# Designing a minibinder against a RelE/ParE family toxin

The site on this type II toxin-antitoxin system RelE/ParE family toxin, from Candidatus Amesbacteria, poses a problem of mixed chemistry. Nonpolar side chains lie among basic, acidic and neutral polar ones, across a helical face and a neighboring strand. An 86-residue helical minibinder has to cover the nonpolar surface while accommodating the polar groups around it. All structures and binding outcomes here are predictions from a modeled interface, not measurements.

Target sequence: MWQTDFYTSTSGKSPVIEFIRDLQKIEKAKITNCIDLLTNHGPNLHEPHSKKLSGYKNLFELRTSGNSPIRLIYYQVGQKYIILHGFIKKTNKTPRKEIQTALNRIS

Starting binder: QEEEEEEEEEAKEIKEEIRENAYSFIKILIALFGGDSDDDKEEILGYFRGFAERRYKELVKYIGEEEARRFAEELMREAEEFLKRQ

Predicted starting complex, target first:
């Protein structure tokens, strides 16, 4: 069993939660399902639901499908996942800008 | 007797892990959907029921249908009570 949490800044805000809250309910439902899968399968969760981000240690991307596909970048710390950053998929490759935003939230 | 005690202890540990995960999951649901209105709480319980059903299916193989069902029902009651206090 795994634990999954969201990044929270020192001010107590979570930009990724705010991003998710602004989405349509159908997209939130898909995200909830993906997080449940991540919690239960951990490292055994693979494509199409999760992808390791090449070139980064312990950094992954949780993925939904549909007309407005959502991506959540998360990292692993021990038996725990921290969801760092969310964005709407616009290109096949994850933009470096989105990865950098997530990396700035580690530590 | 020793084997039976080990299996009972394993079942307790698995249940406790599931309860900790349930607590984390309900907090995630509140964070994502808000917990302010009765409609929000009903929607959250709907998603949490999926979690509980999944844990039921996982547990059946280890502790049998009746005990797994009771545990899943317990999770649902705990989630509902937690939401009332939010």

## The binder's C-terminus and second helix

The first variant puts asparagine in place of Gln86, and predicted binding holds. Neither amide makes a lasting contact with the target from this last position in the chain, so the starting design remains the current lead.

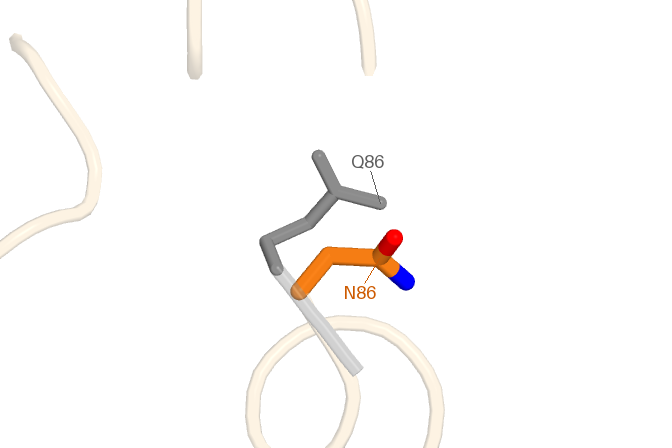
Asparagine in place of Gln86, with no target residue near enough to draw; close-ups show old side chains in gray, new ones in orange and target residues in blue. In every panel, a dashed line is a polar contact in that particular model; some don't hold up in repeat predictions, and the text doesn't count them.

Next comes glutamine in place of Glu58, with predicted affinity maintained. Neither residue engages the target steadily from this spot on the second helix. Elsewhere, binder Ile28 loses touch with target Ile35 at no evident cost. The swap is not kept.

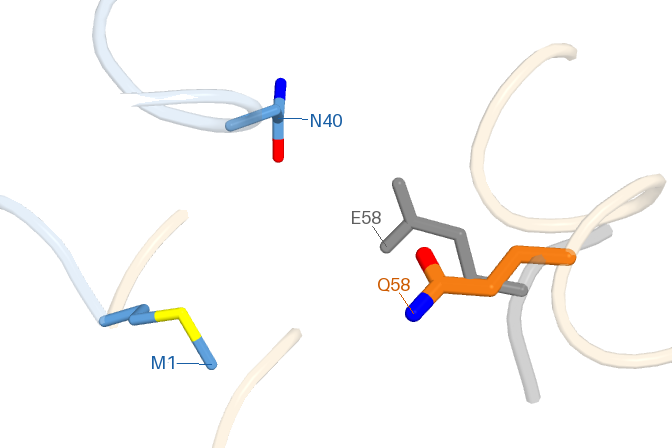
Glutamine in place of Glu58, with target Met1 and Asn40.

With aspartate in place of Glu58, the binder's modeled hold is unchanged. The shorter acid also finds no steady partner, and the starting design stays.

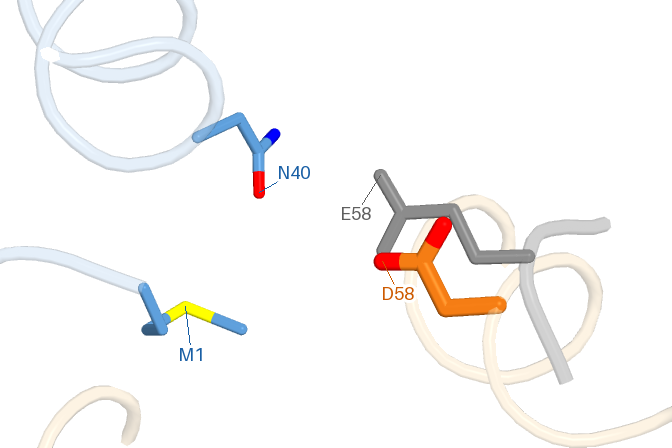
Aspartate in place of Glu58, with target Met1 and Asn40.

## The middle of the first helix

For tyrosine in place of Phe33, predicted binding improves greatly. The phenylalanine rests against target Lys28. Tyrosine keeps that contact, reaches target Ile20 and hydrogen-bonds to target Thr32, while binder Glu43 gains a salt bridge to Lys28. These additions apparently outweigh the packing lost by binder Phe25 and Leu29 on Thr32, and by binder Ile28 on target Ile35. This variant becomes the current lead.

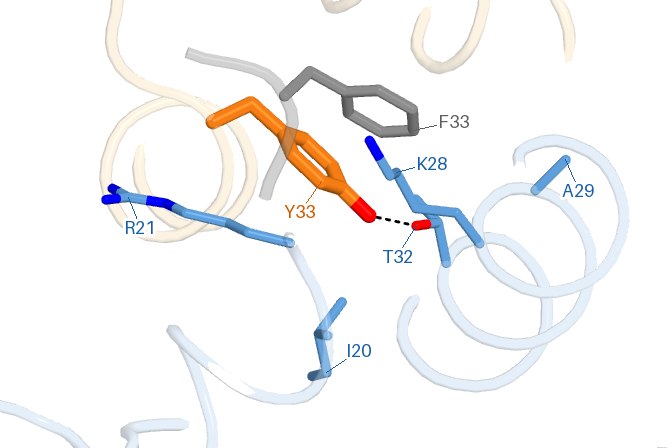
Tyrosine in place of Phe33, with target Ile20, Arg21, Lys28, Ala29 and Thr32.

The binder bearing tyrosine in place of Leu32, glutamate in place of Tyr47 and histidine in place of Arg54 is predicted to stick far worse than the current lead. No reliable bound arrangement emerges. In the lead, Leu32 nestles against target Phe6 and Ile20, Tyr47 covers target Ala29 and Thr32, and Arg54 pairs with target Asp36. Crowding at 32, lost ring packing and a lost salt bridge are all plausible causes, but cannot be separated. The swaps are dropped.

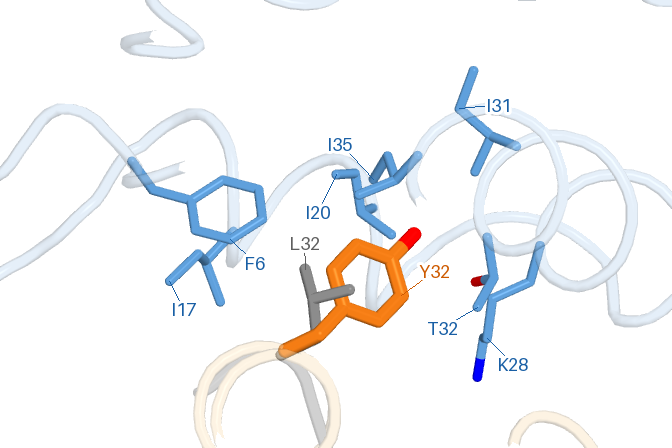
Tyrosine in place of Leu32, overlaid on the earlier design's pose, with target residues including Phe6, Ile20 and Ile35.

Another variant combines threonine in place of Ser24, lysine in place of Leu32 and threonine in place of Tyr47, and predicted binding worsens sharply. The model again cannot place the binder with confidence. Ser24 only grazes target Met1, so suspicion falls more on bringing a charge to the nonpolar Phe6 and Ile20 patch, or on shrinking residue 47. Neither is tested alone, and the current lead stands.

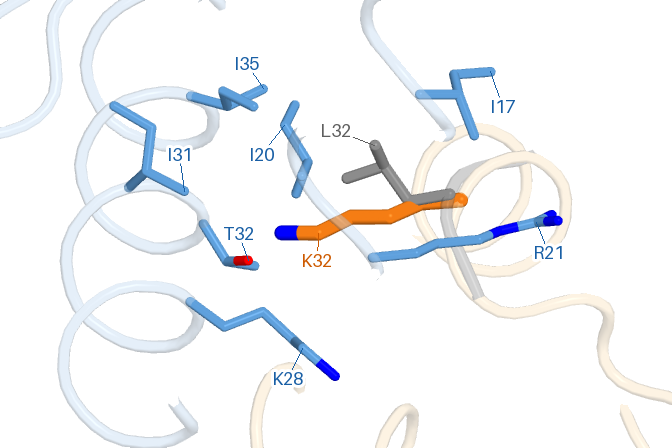
Lysine in place of Leu32, overlaid on the earlier design's pose, with target residues including Ile17, Ile20 and Ile35.

## Toward the target's N-terminus

Next are glutamine in place of Asn21, isoleucine in place of Leu32 and leucine in place of Glu58, with predicted affinity improved. Asn21 hydrogen-bonds to target Asn40, whereas the longer glutamine bonds to the backbone of target Trp2 and leans on Thr39. Ile32 stays nonpolar, touching target Ile20 and Lys28 instead of Phe6 and Ile20. Residue 58 goes from brushing Asn40 to packing against target Met1.

The binder also shifts. Its Glu17 and Ile18 meet Met1, and its Ser24 bonds to the backbone of target Thr4, while Tyr33 leaves Ile20 and the bridge from Glu43 to Lys28 opens. Closer engagement of the target's N-terminus may explain the gain, though no single swap can claim it. All three carry forward.

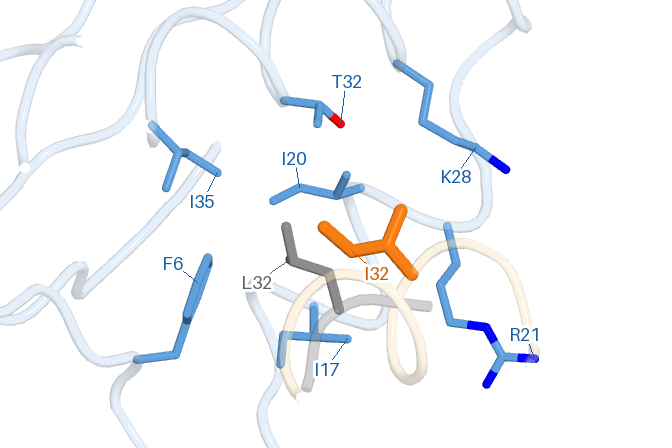
Isoleucine in place of Leu32, with target residues including Phe6, Ile20 and Lys28.

With glutamine in place of Glu17, the modeled hold tightens. Both side chains lie against target Met1 and hydrogen-bond to its backbone, and the only new contact is between binder Tyr47 and target Asn33. The contacts do not readily explain the gain, although a neutral amide may be cheaper than an acid to shield from water. This variant is the new lead.

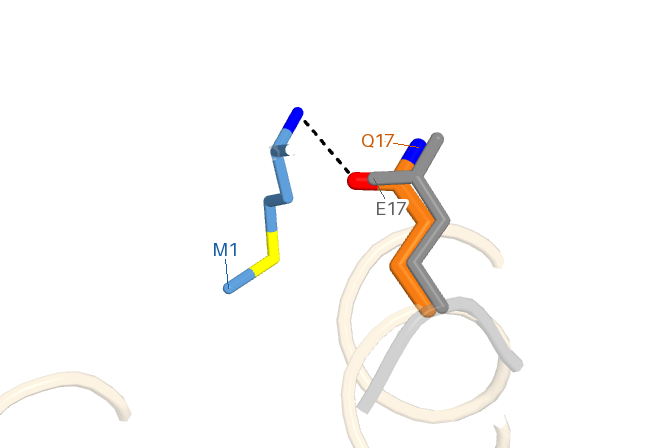
Glutamine in place of Glu17, with target Met1.

With arginine in place of Ser24 and phenylalanine in place of Tyr33, predicted binding improves. Arginine gives up the serine's bond to the Thr4 backbone, but lies along target Gln3 and forms a salt bridge with Asp5, despite the nearby positive charge of target Lys80. Phe33 loses the tyrosine's hydrogen bonds to target Lys28 and Thr32 but still packs against both.

Binder Glu20 and Gln21 also engage Gln3, and Phe25 regains Thr32, while Tyr47 lets go of Thr32 and Asn33. The new strand contacts may compensate for the missing hydroxyl, or the hydroxyl may matter less since the binder shifted. Both swaps enter the current lead.

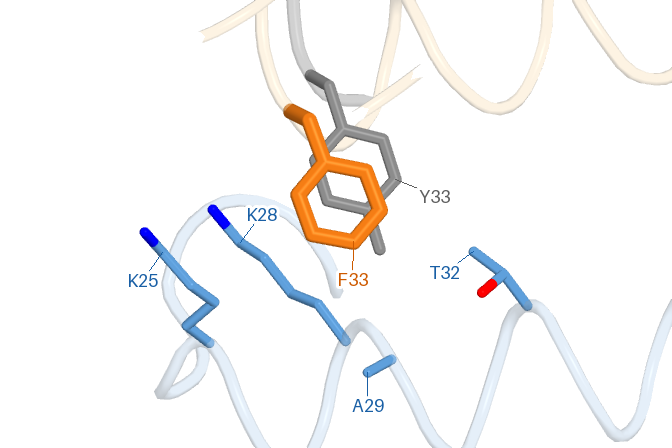
Phenylalanine in place of Tyr33, with target Lys25, Lys28, Ala29 and Thr32.

## Along the target's helical face

The binder bearing glutamine in place of Tyr47 is expected to stick about as well as the current lead. Glutamine keeps the contact with target Ala29 and adds a hydrogen bond to Thr32, so this lead evidently does not need a ring here. Packing increases around the target helix, but binder Gln17, Gln21 and Arg24 lose contacts with target Gln3, perhaps canceling any benefit. Tyr47 stays.

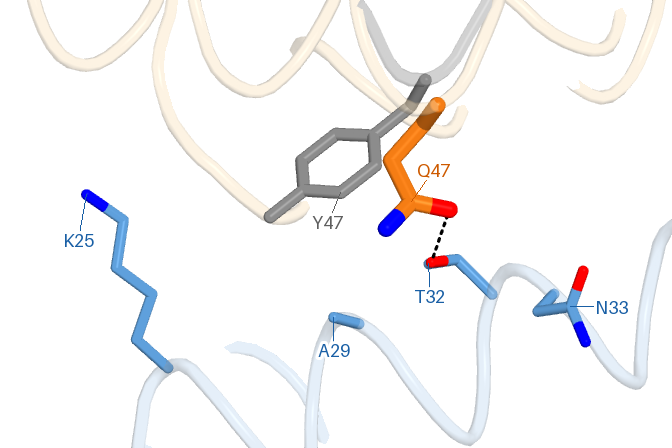
Glutamine in place of Tyr47, with target Lys25, Ala29, Thr32 and Asn33.

A further variant has leucine in place of Phe25, glycine in place of Glu43 and isoleucine in place of Arg55, and predicted binding worsens greatly. No dependable complex is found. The swaps remove a ring lying over target Thr32 and Asp36, a salt bridge to target Lys25 and another to Asp36. Glycine may also destabilize the second helix. The blame cannot be apportioned, and none is kept.

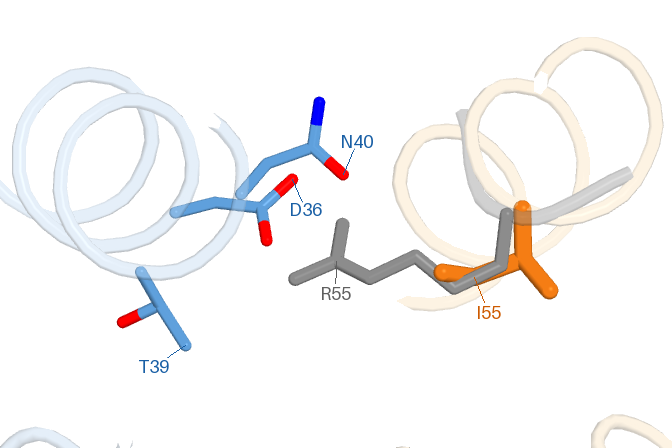
Isoleucine in place of Arg55, overlaid on the earlier design's pose, with target Asp36, Thr39 and Asn40.

Next is tyrosine in place of both Phe33 and Glu43, with predicted affinity much worsened. Tyr33 retains the packing and adds hydrogen bonds to the backbone of target Lys28 and Ala29. Tyr43 touches target Lys25 but cannot form the glutamate's salt bridge. Binder Phe51 also loses target Asp36, and Arg54 loses Asn33 and Leu37. Since Tyr33 helps in an earlier background, the missing acid is the likelier cause, though it is not isolated. The current lead is unchanged.

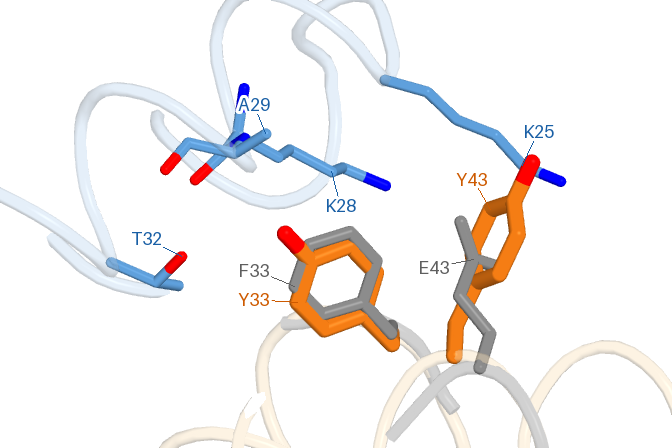
Tyrosine in place of Phe33 and Glu43, with target Lys25, Lys28, Ala29 and Thr32.

With lysine in place of Arg24, aspartate in place of Leu29 and glutamate in place of Arg55, the modeled hold loosens drastically. The binder's placement becomes uncertain. Lysine preserves the charge facing target Asp5, but aspartate replaces a nonpolar contact with target Thr32, and glutamate sets an acid where arginine pairs with target Asp36. Charge burial and repulsion are reasonable guesses, and the set is discarded.

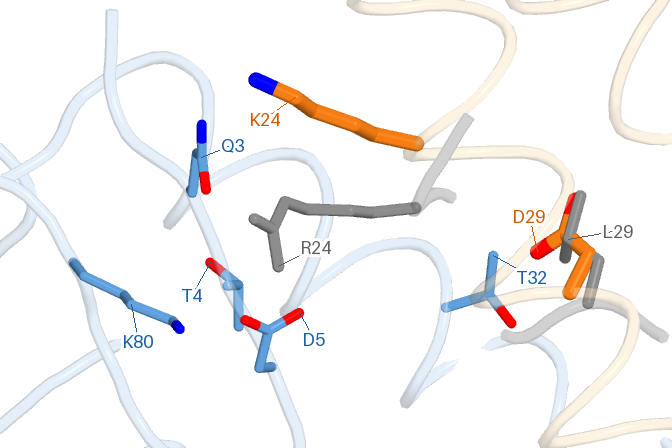
Lysine in place of Arg24 and aspartate in place of Leu29, with target Gln3, Thr4, Asp5, Thr32 and Lys80.

For tyrosine in place of Phe25, predicted binding is essentially unaffected. The ring still covers target Thr32 and Asp36, now with a hydrogen bond to the Thr32 backbone. Binder Ile32 gains contact with Thr32, while Gln21 loses its backbone bond to target Gln3. The hydroxyl seems tolerated without net benefit, so Phe25 remains.

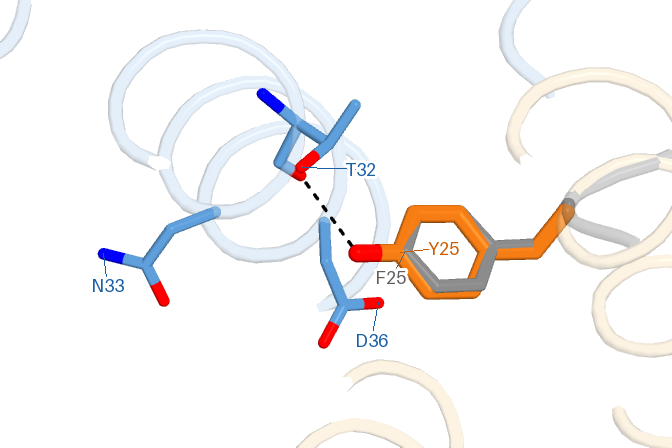
Tyrosine in place of Phe25, with target Thr32, Asn33 and Asp36.

## Flanking stretches of the binder

The binder bearing alanine in place of Glu9, threonine in place of Val60 and asparagine in place of Gln86 is predicted to stick about as well as the current lead. These positions, in the first helix, second helix and tail, have no steady target partner before or after. The swaps are not adopted.

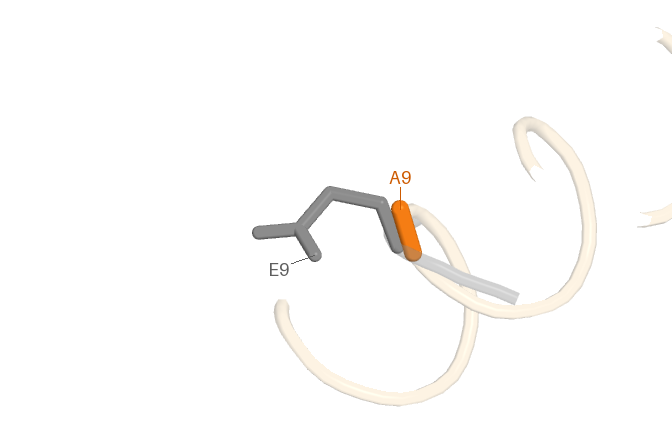
Alanine in place of Glu9, with no target residue near enough to draw.

With lysine in place of Tyr62, predicted binding holds. Neither side chain engages the target persistently from this part of the second helix, and the current lead stays.

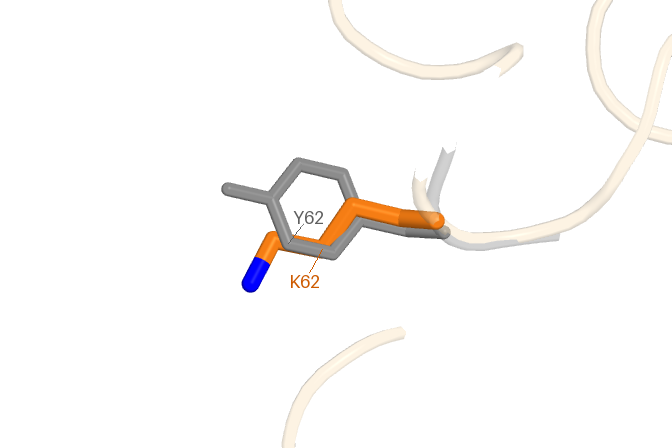
Lysine in place of Tyr62, with no target residue near enough to draw.

## What the target asks of a binder

The best design overall is the variant that introduces Arg24 and restores Phe33. It differs from the start by Gln17, Gln21, Arg24, Ile32 and Leu58. Its interface is modeled with confidence, and its predicted binding is far better than the starting design's.

Final binder: QEEEEEEEEEAKEIKEQIREQAYRFIKILIAIFGGDSDDDKEEILGYFRGFAERRYKLLVKYIGEEEARRFAEELMREAEEFLKRQ

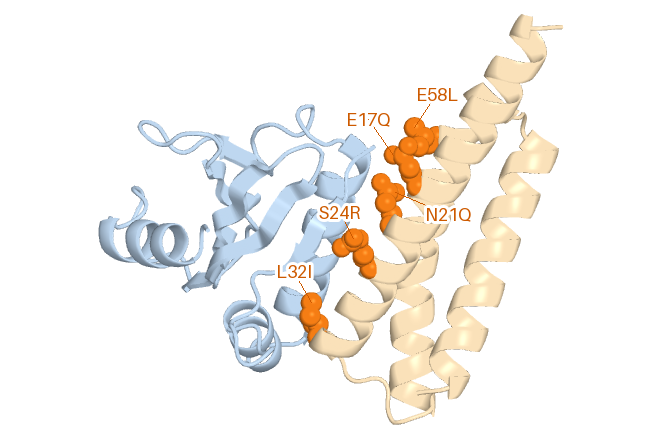
The final complex, with the target in pale blue, the binder in pale orange and side chains that differ from the start as orange spheres.

The predictions favor a nonpolar center on the binder's first helix: Ile28 against target Phe6, an aliphatic residue at 32 against Ile20, and Leu29 against Thr32. Aromatic rings suit binder positions 25 and 33, over target Thr32, Asp36 and Lys28. Either phenylalanine or tyrosine serves at 25, while the value of a hydroxyl at 33 may depend on the surrounding design. Position 47, beside target Ala29, accepts tyrosine or glutamine.

Around this center, the predictions favor neutral amides at binder positions 17 and 21 for the target's N-terminal backbone, along with complementary charges. These are Arg24 for target Asp5, Glu43 for Lys25, and Arg54 and Arg55 for Asp36. Only Gln17 among them is supported by a single swap.

The changes to avoid, each seen only in combination, are a charge at binder position 29 or 32, tyrosine at 32, and removal of the charged partners of target Lys25 and Asp36. Swaps at positions with no steady target contact leave predicted binding about where it is.